# Antibody substitutions against a molybdate transport system regulatory protein

The target is the molybdate transport system regulatory protein from Glaciimonas, possibly a single domain of it.

Target sequence: MIDSKSIRLRVMRGDVIAFGPGKAALLLAIAEHGSISAAARSLEMSYRRAWMLVEEMNVSFQQPLVATATGGANGGGARITELARTILTRYERMSLKAAQAVAQDMAYIETLMIAEDKAFFAE

Starting Fv, numbered sequentially along each of its heavy (H:) and light (L:) chains: VH: QVQLQESGGDLVKPGGSLRLSCAASGFTSDFQPFNWVRQAPGKGLEWLSSIRQALGLINYADSVKGRFTISRDNAKNSLYLQMNSLRAEDTAVYYCARASRYMLFNYYIAYWGQGTLVTVSS VL: QSALTQPPSASGSPGQSVTISCTGTSSDVGRYNSISWYQQHPGKAPKLMIYEVSKRPSGVPDRFSGSKSGNTASLTVSGLQAEDEADYFCSSSNIFGISVFGGGTKLTVL

This is the structural model for those sequences.
């Protein structure tokens, strides 16, 4: 997914991205779809990568961000926890504040970039 | 998967008020904007308002600011539009709509209800 | 009026290709991949056909394609079919949830 409108914030813990755009997108997709596999498909992400991001989130914070269940009306499922909702809210606020704060500098930098239709030849 | 059903469209006199409702079904998130969009007869689409409930972020088009109020009830999975001081030019089909693609920064309207007709005339 | 300008009409015969333009500012079109396209048949709700300039949602035929050049986005409908006769709207949305629509283009299949 191309995200040309925003800066990408990463909350780092050493060399590990404790939280960032990929993990935020996965949490939102899990909240939307109720399963890790459906969330992964909606993001065009492999199930293995989605599972690894869930594991990383669940070990990076004091409590899990994703809860899974076995059995139920549709078999196993997944939901995001209250801690995950709190982190998502704070992360989105951080991202909006950062985007507003750098808007003029980003606009200036973008005037120095090649046109998007010409980018195929630069890569 | 996501389904949206508007209700509450009616015939009202100028200066009157009306409250539209939108029932959402399927998995939903309060991190994605819900929107109201209208279409006057024979005209194009006009975005009116959006709400991002988790952030408390609400926006209105200038044409309705001060007269219309968007709100959401997460427990009932419902979206509302309170319309006051209605004018003839508010006559339109009103759609509720939700963003998709689970992207924090590149929201676009993906799911639409079938619309509810509001007619404002004497 | 609208920040996004579309031609009011376009037409083509079955099997042909038709391109509909959507012109706006650098912030609405050129700088970001924020353009989406909607199809609307008479009496029906709009349907998302293209998002992020060129991406198709699941279930949209690949004969619908999108692109942009400078401040103009384009929707191309190839292999035109009778059911493609509809109104087409472009739209741009920002991260704050504010959206704008083009004025719409009525596509006629001759």
């Amino acid at each position: 997914m191309i995200d040309s409108k925003s800066i990408r914030l990463r909350v780092m813990r050493g060399d590990v991205i404790a939280f960032g755009p990929g993990k935020a997108a996965l949490l939102l997709a899990i909240a939307e779809h109720g399963s890790i596999s459906a969330a992964a498909r909606s993001l065009e992400m492999s199930y293995r990568r989605a599972w690894m991001l869930v594991e990383e989130m669940n070990v990076s914070f004091q409590q899990p961000l994703v809860a899974t269940a076995t059995g139920g009306a549709n078999g196993g499922g997944a939901r995001i926890t209250e801690l995950a909702r709190t982190i998502l809210t704070r992360y989105e606020r951080m991202s909006l504040k950062a985007a507003q704060a750098v808007a003029q500098d980003m606009a200036y930098i973008e005037t120095l970039m090649i046109a998007e239709d010409k980018a195929f030849f630069a890569e | 998967q996501v389904q949206l059903q508007e209700s509450g469209g009616d015939l009202v006199k100028p200066g009157g008020s009306l409250r539209l409702s939108c029932a959402a079904s399927g998995f939903t998130s309060d991190f994605q904007p819900f929107n109201w969009v209208r279409q006057a007869p024979g005209k194009g689409l006009e975005w009116l308002s959006s709400i991002r409930q988790a952030l408390g972020l609400i926006n209105y088009a200038d044409s309705v600011k001060g007269r219309f109020t968007i709100s959401r009830d997460n427990a009932k999975n419902s979206l509302y539009l309170q319309m006051n001081s209605l004018r003839a030019e508010d006559t339109a089909v009103y759609y509720c709509a939700r963003a998709s693609r689970y992207m924090l920064f590149n929201y676009y309207i993906a799911y639409w209800g079938q619309g509810t007709l509001v007619t404002v005339s004497s | 009026q609208s920040a996004l300008t579309q031609p009011p009409s376009a037409s083509g015969s079955p099997g042909q290709s038709v391109t509909i333009s959507c012109t706006g500012t650098s912030s609405d079109v050129g700088r970001y991949n924020s353009i989406s396209w909607y199809q609307q048949h008479p009496g029906k709700a709009p349907k998302l056909m293209i998002y992020e300039v060129s991406k198709r949602p699941s279930g949209v035929p690949d004969r619908f394609s999108g692109s942009k050049s400078g401040n103009t986005a384009s929707l191309t409908v190839s292999g035109l079919q009778a059911e493609d006769e509809a109104d087409y709207f472009c739209s741009s949305s920002n991260i704050f949830g504010i959206s704008v629509f083009g004025g719409g283009t009525k596509l006629t299949v001759l």

All structures and binding effects here are model predictions, and experiments might show otherwise.

## Trial 1: L:S93Y

L:S93, in CDR-L3, hydrogen-bonds through its backbone to target K5. With tyrosine there, the Fv is predicted to bind worse. No reliable pose emerges. A backbone bond needs no particular side chain, so the ring may simply crowd the loop.

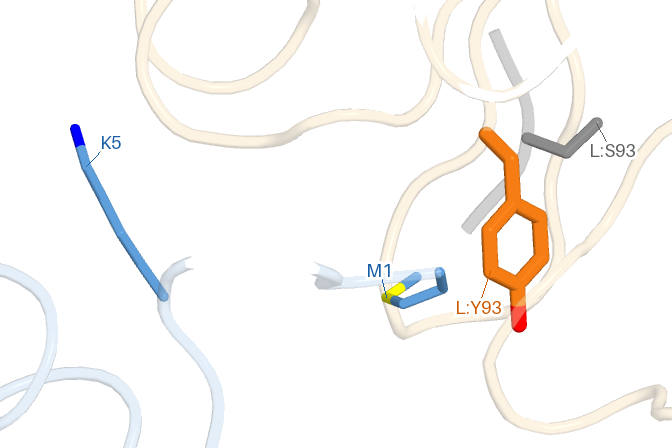
L:S93Y near target M1 and K5, with the old side chain gray, the new one orange and target residues blue. Dashes in these pictures mark polar contacts in a single prediction; only those that persist from model to model count as bonds in the text.

## Trial 2: H:Y102D

H:Y102, in CDR-H3, rests against target S42. Predicted binding is worse with aspartate. The variant's placement is uncertain, but a short, acidic side chain may reach poorly and be unwelcome near target E32.

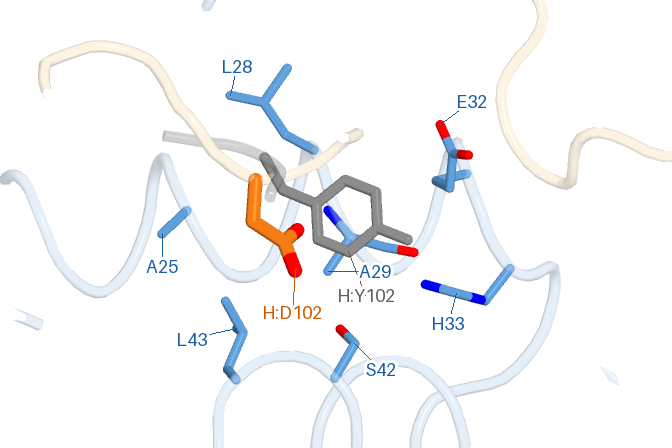
H:Y102D overlaid on the parent pose, near target E32, H33, S42 and L43.

## Trial 3: H:L55K/L:Y32F

H:L55, in CDR-H2, leans on target E92, while L:Y32, in CDR-L1, lies against target S4 and K5. The pair is predicted to bind worse. Without a trustworthy pose, the loss cannot be assigned to either the added charge or the missing hydroxyl.

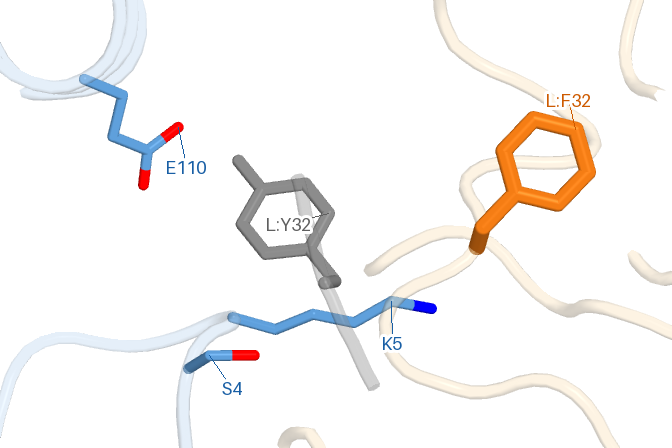
L:Y32F overlaid on the parent pose, near target S4, K5 and E110.

## Trial 4: H:R52H

H:R52, in CDR-H2, packs against target E92 and forms a salt bridge with it. The histidine variant is predicted to bind better and becomes the parent sequence.

H:H52 still touches target E92, now with a hydrogen bond, and H:R101 takes over the salt bridge. The compact ring plausibly makes room for that arginine, so the glutamate keeps a charged partner and gains a neutral one.

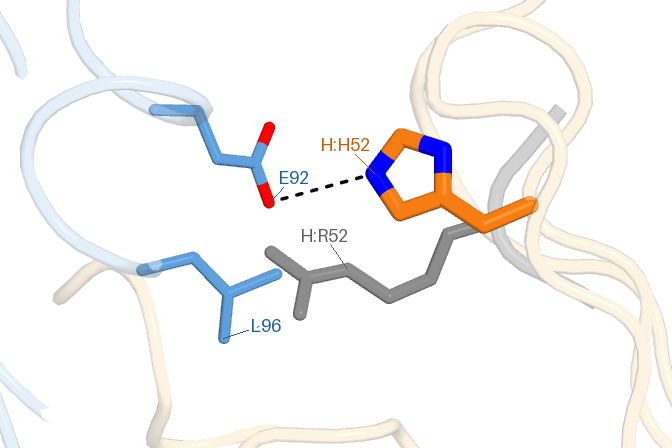
H:R52H beside target E92 and L96.

## Trial 5: H:L55G

In the new parent sequence, H:L55 covers target E92 and R93. Glycine makes predicted binding far worse. No dependable pose is found. Leucine probably shields the nonpolar stems of these charged helix residues, whereas glycine leaves a gap and loosens the loop.

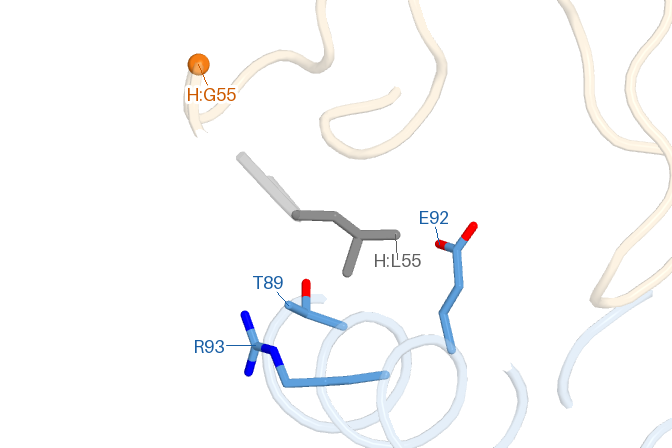
H:L55G overlaid on the parent pose, near target T89, E92 and R93.

## Trial 6: H:Y102K

H:Y102 now contacts target A29, H33, S42 and L43, with a hydrogen bond to H33. Lysine is predicted to bind better here, and it joins H:R52H in the parent sequence.

H:K102 lies along target S42 and L43 and hydrogen-bonds to the S42 backbone. Elsewhere, H:F27 gains contact with target H33 and G34, and H:F31 with target T89. A long, flexible chain ending in an amine seems suited to reaching a backbone carbonyl, to which the aspartate of trial 2 could not donate a hydrogen bond.

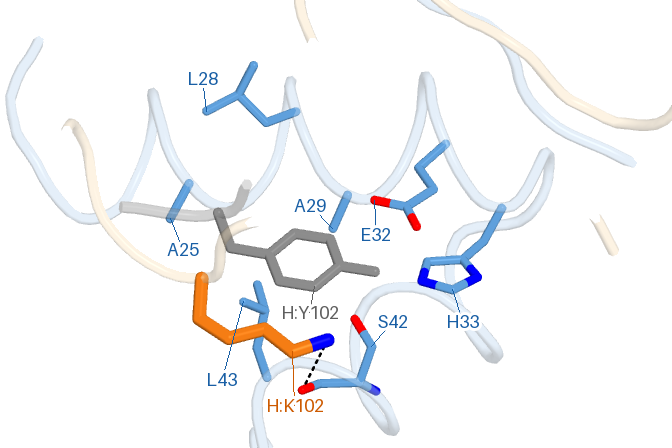
H:Y102K among target A29, H33, S42 and L43.

## Trial 7: H:R98L/L:F96Y

H:R98, in CDR-H3, forms a salt bridge with target E32. L:F96, in CDR-L3, touches target M1, L96 and Q100. Together the substitutions are predicted to bind better, and both enter the parent sequence.

H:L98 makes no lasting target contact. L:Y96 stays against target L96 and hydrogen-bonds to Q100. Meanwhile H:S29 meets target A31, H:Q32 meets target E32, and H:L55 extends to target T89. The new hydroxyl or the resettled heavy-chain loops could explain the gain, and neither substitution is isolated.

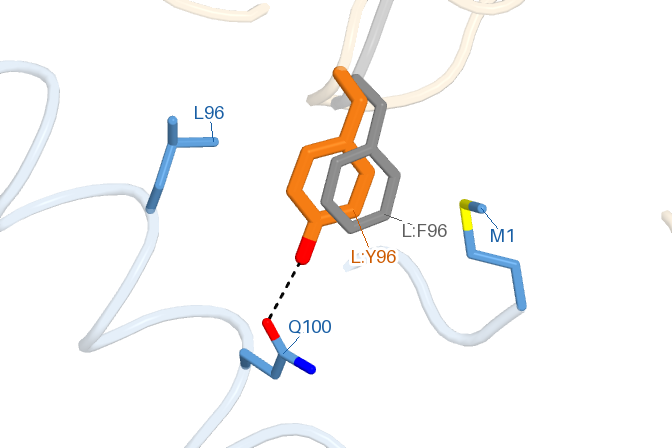
L:F96Y near target M1, L96 and Q100.

## Trial 8: H:T28I/H:F31W

In CDR-H1, H:T28 grazes target A31, and H:F31 nestles among target L28, R85, L88 and T89. The prediction is for far worse binding.

H:I28 has no persistent contact, and H:W31 trades target T89 for E92. H:F27 loses target H33 and G34, and H:S29 loses target A31. Extra bulk may displace the loop, though either substitution could be responsible.

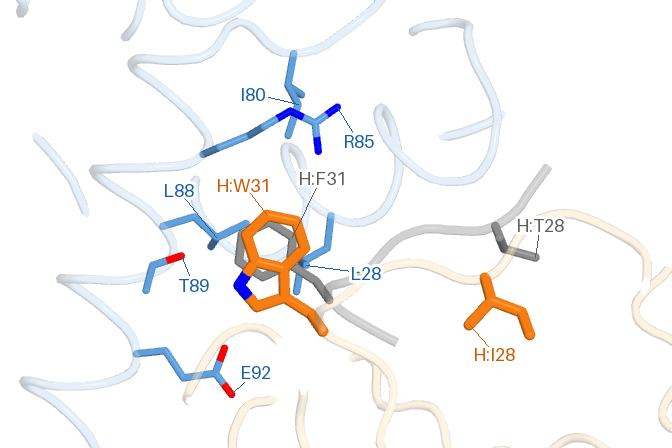
H:T28I/H:F31W with target L28, R85, L88, T89 and E92.

## Trial 9: H:F31L

This substitution alone replaces the ring lying against target L28, R85, L88 and T89. The variant is predicted to bind worse.

Leucine only brushes those residues and target I80. H:Y111 gains a hydrogen bond to target E32, but H:F27, H:Q32 and H:L55 each lose packing. This largely nonpolar hollow apparently needs more than hydrophobicity, and the broad phenyl ring fills it more fully.

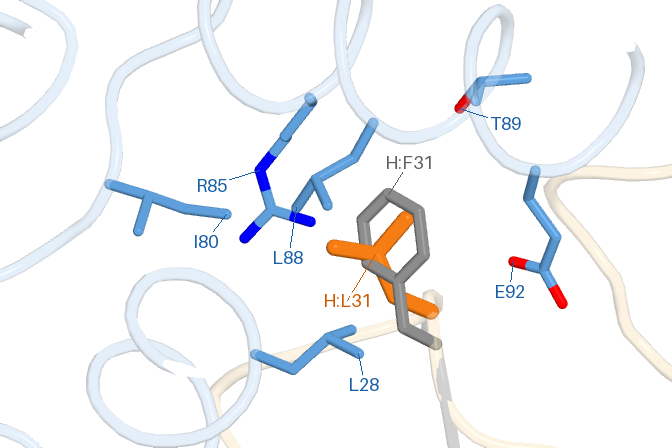
H:F31L facing target L28, I80, R85, L88 and T89.

## Trial 10: H:F31L/L:S92V

The same replacement of the H:F31 ring is paired with valine at L:S92, a CDR-L3 position with no stable target contact. Relative to the parent sequence, predicted binding is worse.

H:L31 again sits loosely, and L:V92 stays off the target. L:N33 picks up target D3, but H:F27 and H:S29 lose contacts. Given trial 9, the underfilled hollow is the likely cause.

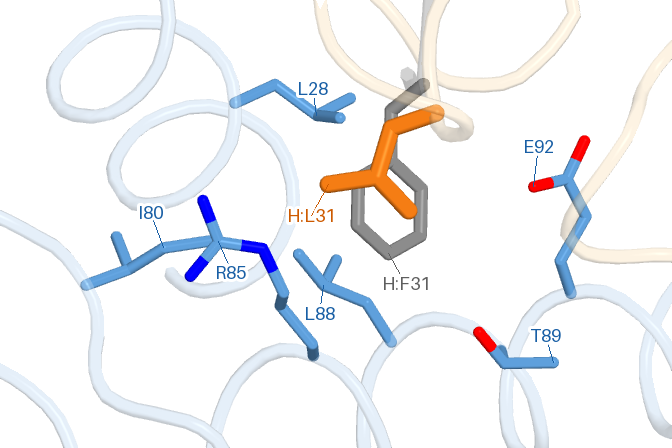
H:F31L from the double variant, near target L28, I80, R85, L88 and T89.

## Trial 11: H:L55W

H:L55 spans target T89, E92 and R93. With tryptophan, the Fv is predicted to bind far worse. Its pose is unresolved. Since glycine also does badly, the site seems to call for a medium-sized side chain, and an indole may not fit against the helix.

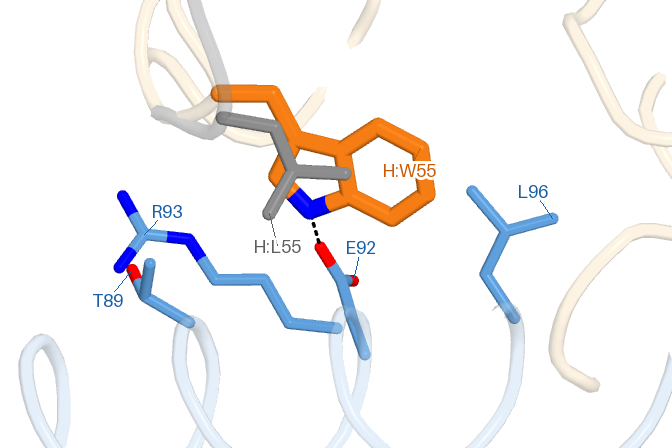
H:L55W overlaid on the parent pose, near target T89, E92, R93 and L96.

## Trial 12: H:L57F/H:L98R

Neither H:L57, in CDR-H2, nor H:L98 consistently touches the target, and the second substitution restores the starting arginine. Far worse binding is predicted.

H:F57 reaches target L96, H:R98 regains its salt bridge to target E32, and H:Y111 hydrogen-bonds to the same glutamate. However, packing is lost between H:Q32 and target E32, H:H52 and target E92, and H:L55 and target T89. The new contacts may come at the expense of the existing fit, but the two effects cannot be separated.

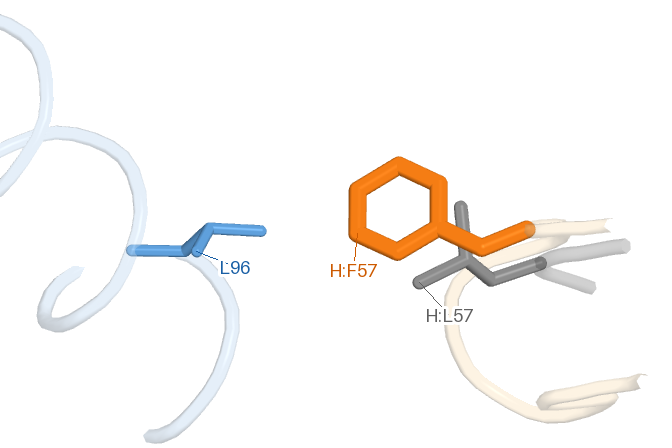
H:L57F beside target L96.

## Trial 13: H:L55G/L:I98L

H:L55 lies across target T89, E92 and R93, while L:I98, in CDR-L3, only skims target M1. This combination is predicted to bind far worse. No convincing pose results. Glycine alone does similar damage in trial 5, so it probably accounts for this loss too.

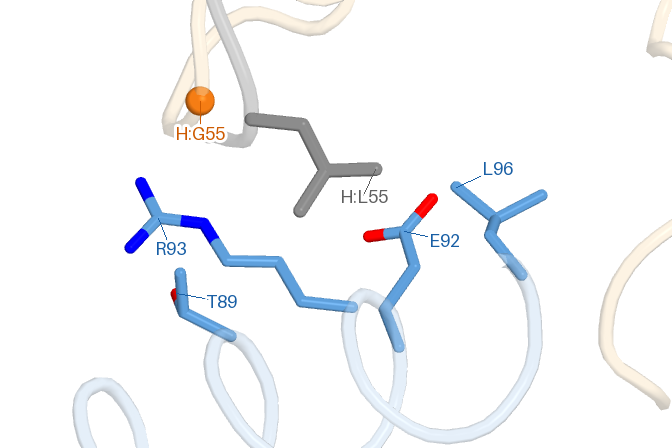
H:L55G overlaid on the parent pose, near target T89, E92, R93 and L96.

## Trial 14: H:F34M

H:F34, in CDR-H1, has no sustained target contact. Methionine leaves predicted binding about the same, and the parent sequence is kept. H:M34 also stays clear of the target. H:F105 and L:S34 lose their contacts with target K5, and the contacts do not explain why this costs so little.

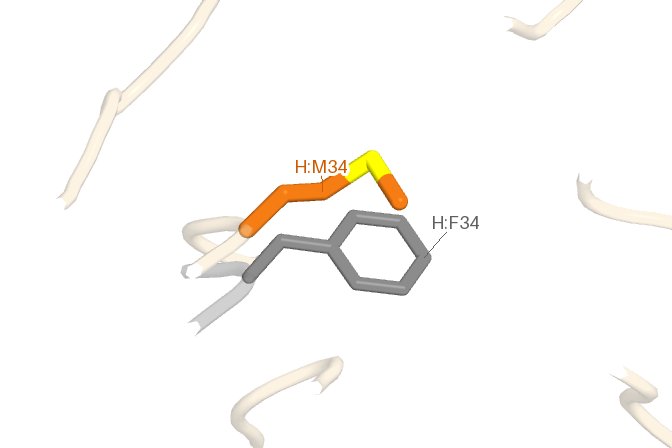
H:F34M, with no target residue close enough to draw.

## The resulting design

The best design carries H:R52H/H:R98L/H:Y102K/L:F96Y. It is predicted to bind far better than the starting Fv, with moderate confidence in the modelled interface.

Final sequence: VH: QVQLQESGGDLVKPGGSLRLSCAASGFTSDFQPFNWVRQAPGKGLEWLSSIHQALGLINYADSVKGRFTISRDNAKNSLYLQMNSLRAEDTAVYYCALASRKMLFNYYIAYWGQGTLVTVSS VL: QSALTQPPSASGSPGQSVTISCTGTSSDVGRYNSISWYQQHPGKAPKLMIYEVSKRPSGVPDRFSGSKSGNTASLTVSGLQAEDEADYFCSSSNIYGISVFGGGTKLTVL

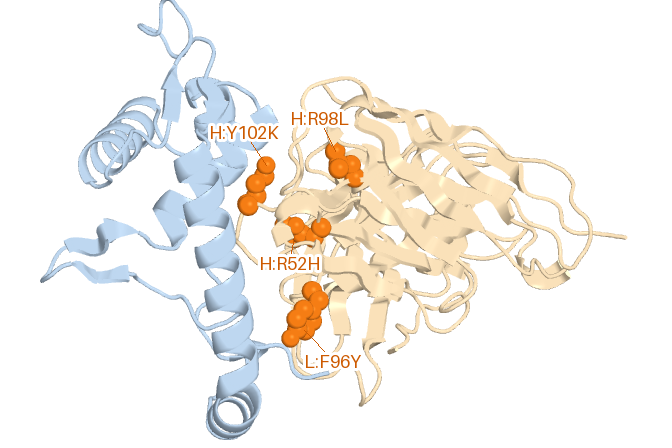
The final complex, with the target pale blue, the binder pale orange and side chains that differ from the start as orange spheres.

## What the target wants

The predictions favor close-fitting nonpolar side chains against the target's helices: phenylalanine at H:31 among target L28, R85, L88 and T89, and leucine at H:55 across target T89, E92 and R93. They also favor histidine at H:52, sharing target E92 with H:R101, and lysine at H:102, reaching the target S42 backbone. Tyrosine at L:96, bonded to target Q100, and leucine at H:98 are supported only as a pair.

Around these, the model places H:F27 on target E32, H33 and G34, H:F105 and L:I95 on target K5 and L96, and salt bridges from H:D30, L:R31 and L:K68 to target R85, E110 and E116, respectively. These positions are untested by substitution.

The predictions argue against glycine or tryptophan at H:55, leucine at H:31, aspartate at H:102 and tyrosine at L:93. They also disfavor added bulk in CDR-H1, at least as H:T28I/H:F31W, and variants that gain a contact while loosening the packing around it.